# A minibinder against a DUF551 protein, mutation by mutation

Our starting design was a helical minibinder of 89 residues, modelled against a DUF551 domain-containing protein from Rhodovarius lipocyclicus.

The target sequence: MPDNNGWLPIESAPRDGTFVLLWDRVVGLLHGWWDGKHWVHSWDSEIIPGQRDLTHWRPLPAPPGGGDADQG

The starting binder: SLTSKEIFEELLEKFLKALKRQLGFSEEEVEFFRKLLREVFEEHPEYFTTKEDVKFFFGWFMAQIMVNGGDESSYREMLKAYIERVESQ

The predicted pose of the binder on its target:
């Protein structure tokens, strides 16, 4: 069995604008944030179609190579 | 009115700017992604007919780059998997 690999139910996701990884049941991994009303894509801040297909979330992984990257 | 190719190209340029600004890619890396993503559109234009479809695809690909970024072959495998998943819907 694959572990949940850090995936958490979408209900527990931060809704404060923090960028997170999202799991879409059709395509898998997406990247976005909660804009106050909807989950939106990080790249263009537009509503992710299929809000109900977003089932899980997880925090962003640390940057590769151990660098000190700013969040946000 | 815009054709699906024109829609894809307009959003592609916005997406490539986002890759540069948000992820720091070089001009050479941006050109690699431009060529790669154009090939996906040319092979499977039926999945990129609306702005919403194209935006969703670019959002998905951004996430792949950030988490599973790698070499050209790994991106091609991810793009193939995307097409297979949306095709089965």
């Amino acid at each position: 069995m694959p572990d949940n690999n850090g995936w958490l139910p979408i209900e527990s996701a931060p809704r404060d604008g923090t960028f997170v990884l999202l799991w879409d049941r059709v395509v898998g991994l997406l990247h976005g944030w909660w804009d106050g009303k909807h989950w939106v894509h990080s790249w263009d801040s537009e509503i992710i179609p299929g809000q109900r297909d977003l089932t899980h979330w997880r925090p962003l992984p640390a940057p590769p190579g151990g660098g000190d990257a700013d969040q946000g | 009115s815009l054709t699906s190719k024109e829609i894809f190209e307009e959003l592609l340029e916005k997406f490539l700017k986002a890759l540069k600004r948000q992820l720091g890619f070089s001009e050479e890396e941006v050109e690699f992604f431009r060529k790669l993503l154009r090939e996906v559109f040319e092979e499977h234009p039926e999945y990129f007919t609306t702005k919403e479809d194209v935006k969703f695809f670019f959002g998905w690909f951004m996430a792949q780059i950030m988490v599973n970024g790698g070499d050209e072959s790994s991106y091609r495998e991810m793009l193939k998997a995307y097409i297979e998943r949306v095709e089965s819907q």

The binder's third helix made most of the contacts, lying across the target's strand residues Leu29, Leu30 and His31 and reaching the loops nearby. Together with helix 1, it flanked the target's Trp43, while helix 4 and the tail met the target's loop at Val26 and Val27.

All the structures and effects we will discuss were computed, with predicted complexes judged at their interface, and none was measured. Each mutant was built on the running best and compared with it.

## 1. A18N/Q89T

The binder's Ala18, in helix 1, rested against the target's Trp43, and its terminal Gln89 lay against the target's Val26. The double mutant came out behind the starting design in the prediction, and could not be placed reliably on the target. A polar amide may suit the tryptophan's ring less well than a methyl group, but either mutation could have been responsible.

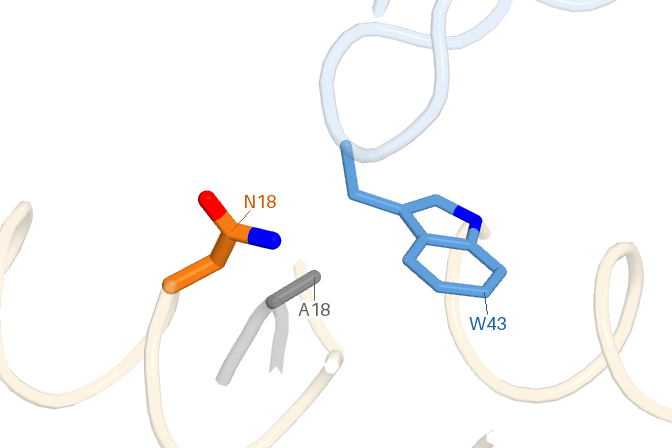
A18N beside the target's Trp43, with the old side chain in gray, the new one in orange and the target's residues in blue. Throughout, dashed lines are the polar contacts of just the one model drawn; the text goes by what most predictions agree on, which may be fewer bonds.

## 2. K14F

Lys14, also in binder helix 1, only grazed the target's Trp43. With phenylalanine there, the predicted effect was negative, and the binding pose became uncertain. Although an aromatic neighbor might seem to suit tryptophan, the mutation removed a positive charge near the target's acidic Asp44 and Glu46, which may have mattered more.

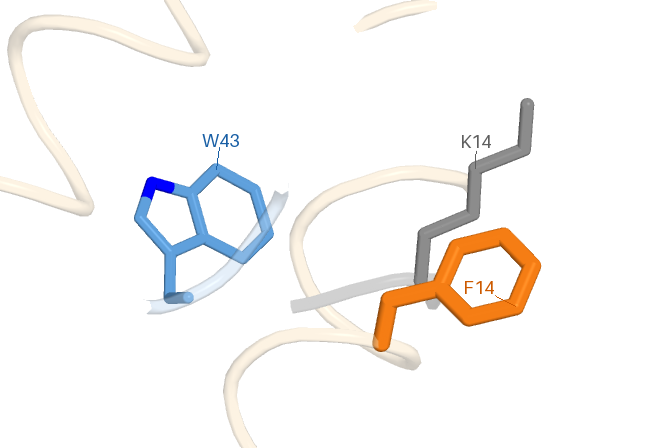
K14F and the target's Trp43.

## 3. G59Q/R85H

Gly59, in binder helix 3, brushed the target's Leu30, His31, His41 and Trp43. Arg85, in helix 4, leaned on the target's Val27 and hydrogen-bonded to its backbone. This mutant scored far below the starting design, with no dependable pose. Glutamine may have crowded a close-fitting spot, and histidine lacks arginine's reach, but the two effects could not be separated.

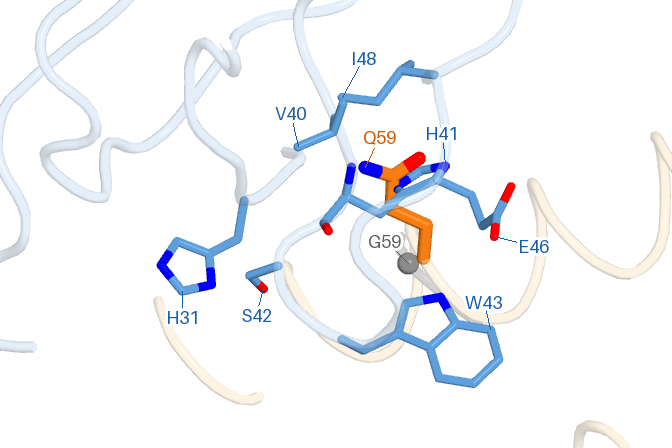
G59Q laid onto the earlier design's pose, among target residues including His31, His41 and Trp43.

## 4. K14R/M66I

Here the binder's Lys14, at the edge of the target's Trp43, changed together with Met66, which sat against the target's His31 from helix 3. The pair came out far ahead in the prediction and became the running best.

Arg14 formed a salt bridge with the target's Glu46, and Ile66 kept the His31 contact. The binder's Lys55 gained a salt bridge to the target's Asp44 but stopped packing against Glu46, and its Trp60 lost both packing and a hydrogen bond at the target's Val27. Better charge pairing along the acidic loop was a plausible explanation, though neither mutation was tried alone.

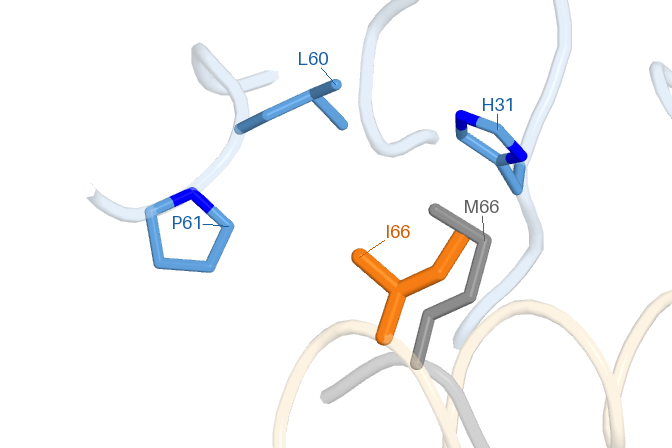
M66I with the target's His31, Leu60 and Pro61.

## 5. A63L

The binder's Ala63, in helix 3, nestled against the target's Leu29, Leu30 and His31. Leucine scored far below the running best, and the model found no convincing way to dock it. The helix probably lay too close to this strand to admit a larger side chain, even a hydrophobic one.

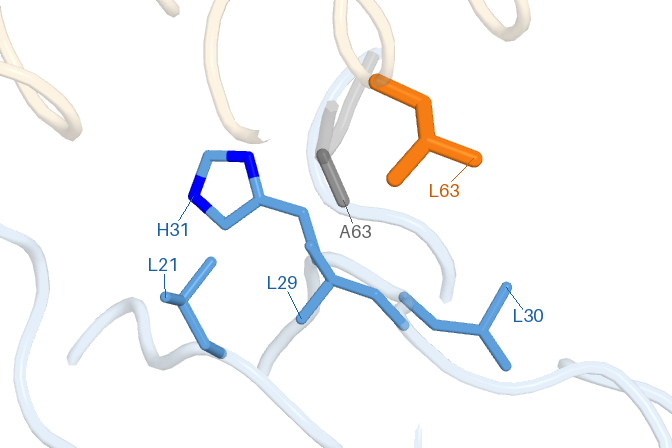
A63L facing the target's Leu21, Leu29, Leu30 and His31.

## 6. V86I

Val86, in binder helix 4, had no consistent contact with the target. The predicted effect of isoleucine was positive, and it was carried forward. Ile86 just reached the target's Val27, so the extra carbon may have extended the hydrophobic contact a little.

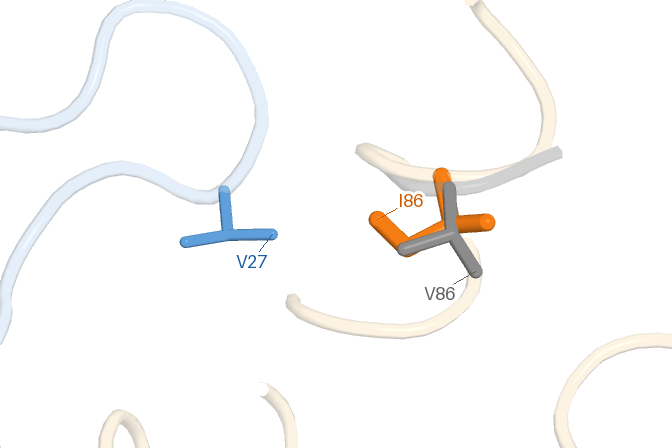
V86I near the target's Val27.

## 7. R14A

In the running best, the binder's Arg14 formed salt bridges with the target's Asp44 and Glu46. Cutting it back to alanine put the design far behind in the prediction. Ala14 only skimmed the target's Trp43, and new packing by the binder's Lys55, Trp60 and Met62 did not compensate. This single mutation supported the idea that position 14 contributed through a long, positively charged side chain.

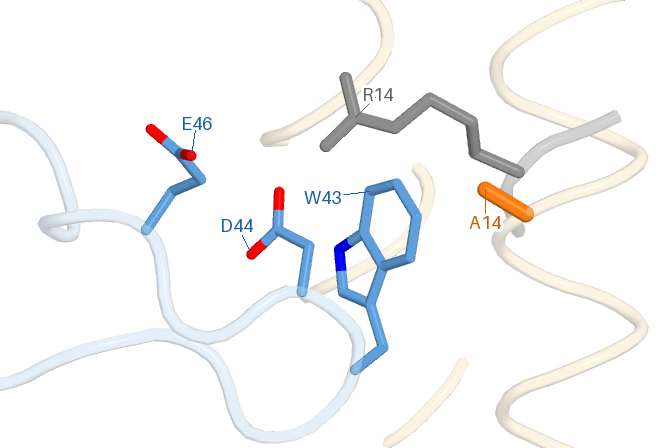
R14A with the target's Trp43, Asp44 and Glu46.

## 8. R85Y

The binder's Arg85 now hydrogen-bonded to the backbone of the target's Arg25, Val26 and Val27, and also lay against Val27. The tyrosine mutant scored well below the running best, a large loss. Of those contacts, only the hydrogen bond to Val26 survived. A hydroxyl on a rigid ring probably could not replace a flexible guanidinium able to donate hydrogen bonds in several directions.

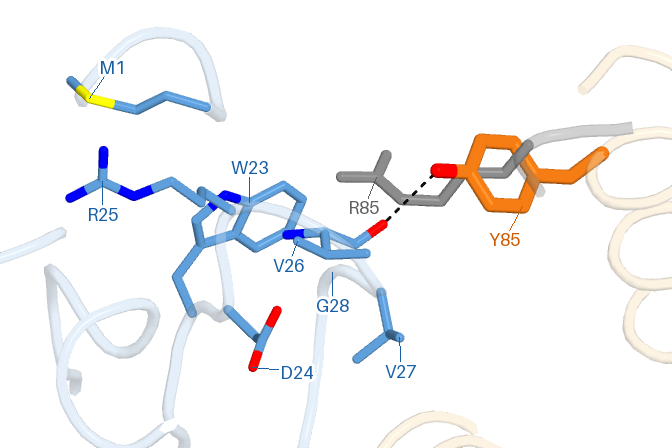
R85Y beside the target's loop, including Arg25, Val26 and Val27.

## 9. A63K

We returned to the binder's Ala63, tucked against the target's strand from Leu29 to His31. Lysine had a strongly negative predicted effect and left no trustworthy pose. Since hydrophobic leucine and charged lysine both fared badly, size was the simplest common explanation.

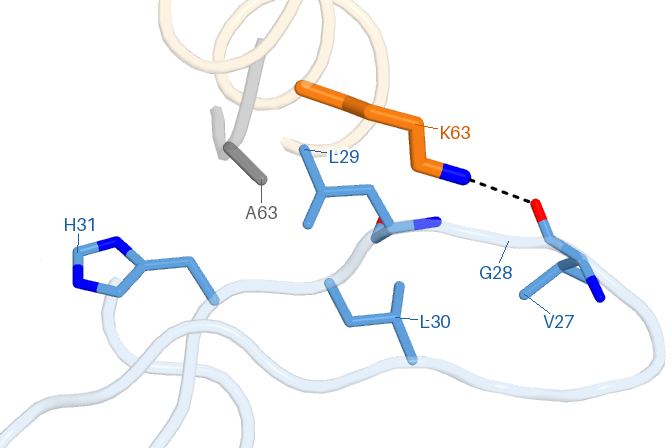
A63K against the target's stretch from Val27 to His31.

## 10. Q89R

Gln89, the binder's last residue, touched the target's Val26. With arginine in its place, the design came out far behind in the prediction.

Arg89 kept that contact, and the binder's Trp60 gained contacts with the target's Val27 and Leu30. Farther away, however, the salt bridges from binder Arg14 to target Glu46 and from binder Lys55 to target Asp44 disappeared, as did a hydrogen bond from binder Gln22 to the backbone of target Ser42. Those losses may account for the result, but the local contacts did not explain why they occurred.

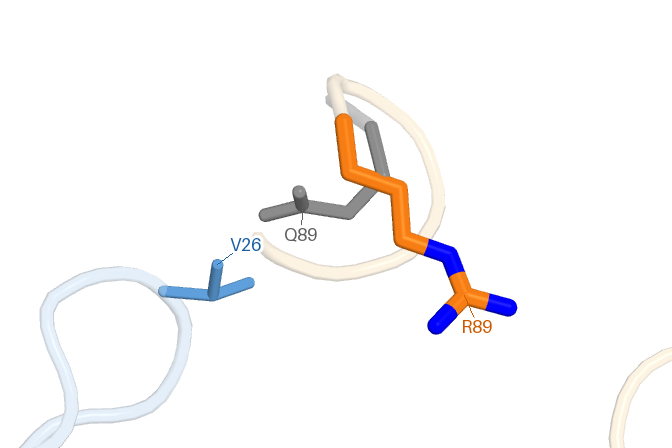
Q89R and the target's Val26, with the old binder laid onto the new pose.

## 11. L11Y

Leu11, in binder helix 1, was in contact with the target's Trp43 in the running best. Tyrosine scored far lower, and the complex was no longer predicted with confidence. Its longer, stiffer, hydroxyl-tipped side chain may not have fitted where leucine did.

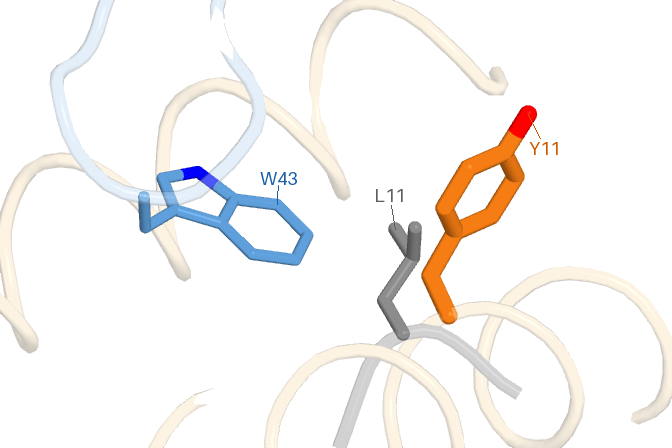
L11Y next to the target's Trp43.

## 12. F15R

One helical turn along, the binder's Phe15 also pressed against the target's Trp43. The predicted effect of arginine was large and negative, with no reliable pose. Despite the target's nearby Asp44, this position seemed to need a nonpolar surface for the tryptophan more than a charge.

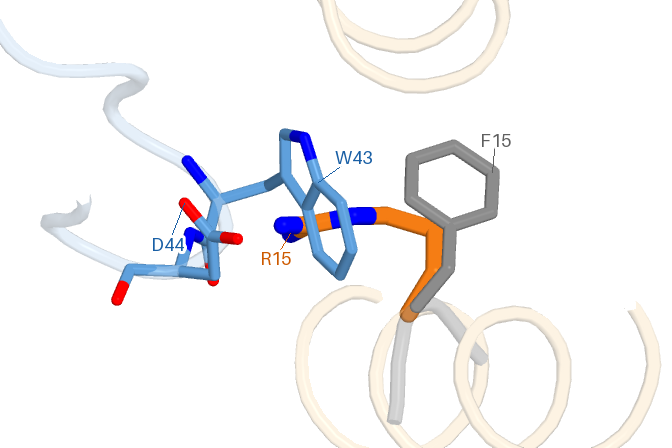
F15R laid onto the earlier design's pose, with the target's Trp43 and Asp44.

## 13. F56V/A63L

Phe56, in binder helix 3, spanned the target's Val27, Leu30, Ile48 and Pro49, while Ala63 faced the target's strand. This mutant fell far behind in the prediction, and its placement was uncertain. Valine would be expected to cover less of that hydrophobic patch. But A63L alone had already caused a large loss, so we learned little about position 56.

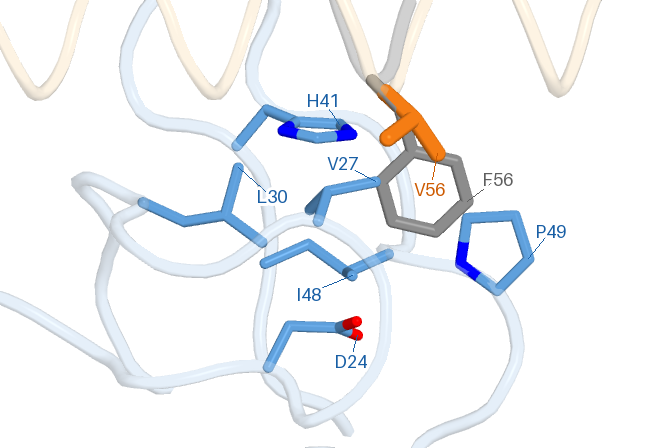
F56V laid onto the earlier design's pose, among target residues including Val27, Leu30, Ile48 and Pro49.

## 14. A18I/F58Y

The binder's Ala18 and Phe58 met the target's Trp43 from helices 1 and 3, respectively. The double mutant scored far below the running best and gave no credible docking. Both mutations added bulk around the same ring, and one added a hydroxyl, so crowding was plausible, though neither could be singled out.

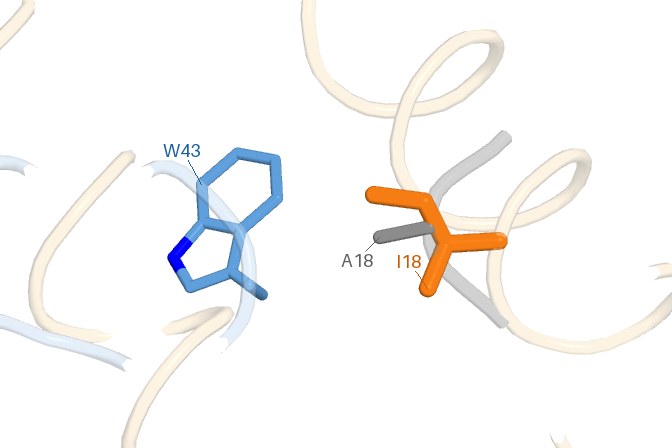
A18I beside the target's Trp43.

## 15. W60N

The contacts of Trp60, in binder helix 3, had shifted from model to model, and in the running best it rested on the target's Leu29. Asparagine came out ahead in the prediction, and this mutant became the running best.

Asn60 hydrogen-bonded to the backbone of the target's Val27 and Leu29. The binder's Arg85 gave up its hydrogen bond to Val27 but settled against the target's Trp23 and Gly28. A compact amide probably matched this exposed backbone better than a bulky ring, and may have made room for the arginine.

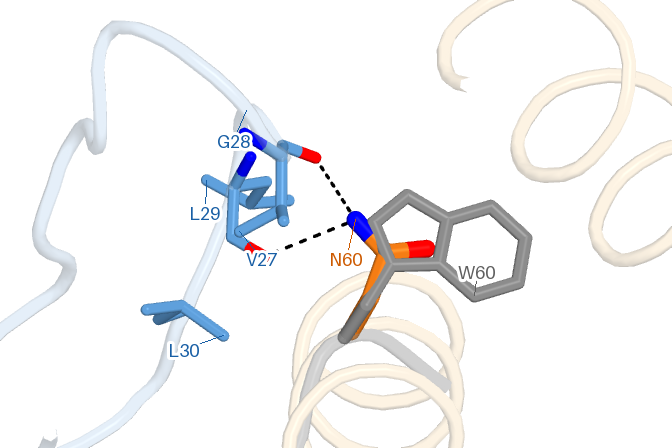
W60N with the target's Val27, Gly28, Leu29 and Leu30.

## 16. I86P

The binder's Ile86 by now sat against the target's Val27. For proline, the predicted effect was negative. Pro86 made no lasting target contact, and neighboring Arg85 lost its packing with the target's Trp23 and Gly28 and its hydrogen bond to the backbone of Arg25, although the binder's Gln64 gained contact with the target's Leu29. Proline, which has no backbone NH, may have distorted the end of helix 4.

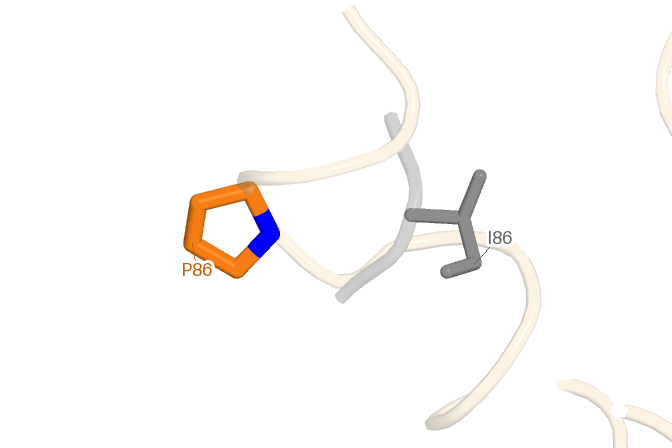
I86P with the old binder laid onto the new pose, and no target residue close enough to be drawn.

## 17. F15V/N60L

The binder's Phe15 lay against the target's Trp43, and its Asn60 bonded to the backbone of the target's Val27 and Leu29. Changing both gave a mutant that scored far below the running best and could not be positioned with confidence. Valine offers less surface than phenylalanine, and leucine's side chain cannot hydrogen-bond, so either or both may have contributed.

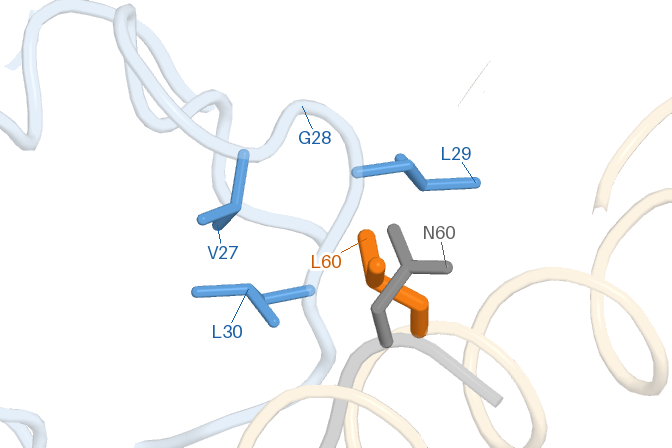
N60L with the target's stretch from Val27 to Leu30.

## The final design and what the target wants

The best design overall carried K14R/W60N/M66I/V86I. It came out far ahead of the start in the prediction, with a confidently modelled interface.

Its sequence: SLTSKEIFEELLERFLKALKRQLGFSEEEVEFFRKLLREVFEEHPEYFTTKEDVKFFFGNFMAQIIVNGGDESSYREMLKAYIERIESQ

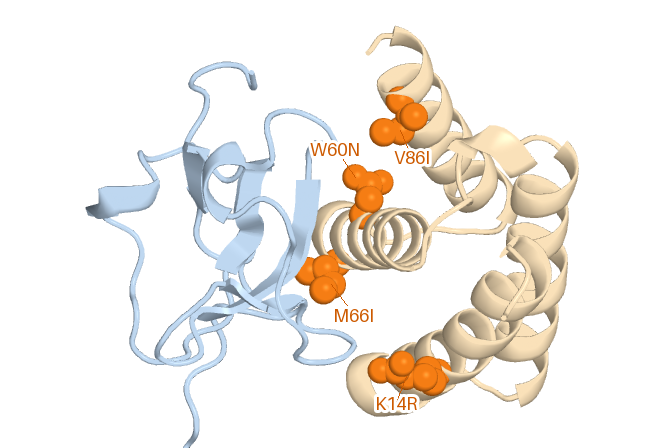
The whole final complex, with the target in pale blue, the binder in pale orange and the side chains that differ from the start as orange spheres.

The predictions favored a close, largely nonpolar fit around the target's Trp43, provided by the binder's Phe15, Ala18, Phe58 and Met62. A charge at position 15 or tyrosine at nearby position 11 fared badly. Beside that tryptophan, the target's Asp44 and Glu46 were matched by the binder's Arg14 and Lys55, and position 14 did best with arginine and poorly without a positive charge.

Along the target's central strand, the predictions favored a small residue at binder position 63, where leucine and lysine were both costly. The binder's Phe56, Ile66 and Val67 supplied hydrophobic contacts around it, although their individual contributions were never isolated.

From Arg25 to Leu29, the target's backbone was best served by hydrogen-bonding side chains, the binder's Asn60 and Arg85, with Ile86 against the target's Val27 and Gln89 against its Val26. At this end of the site, the predictions argued against tyrosine at binder position 85, proline at 86 and arginine at 89.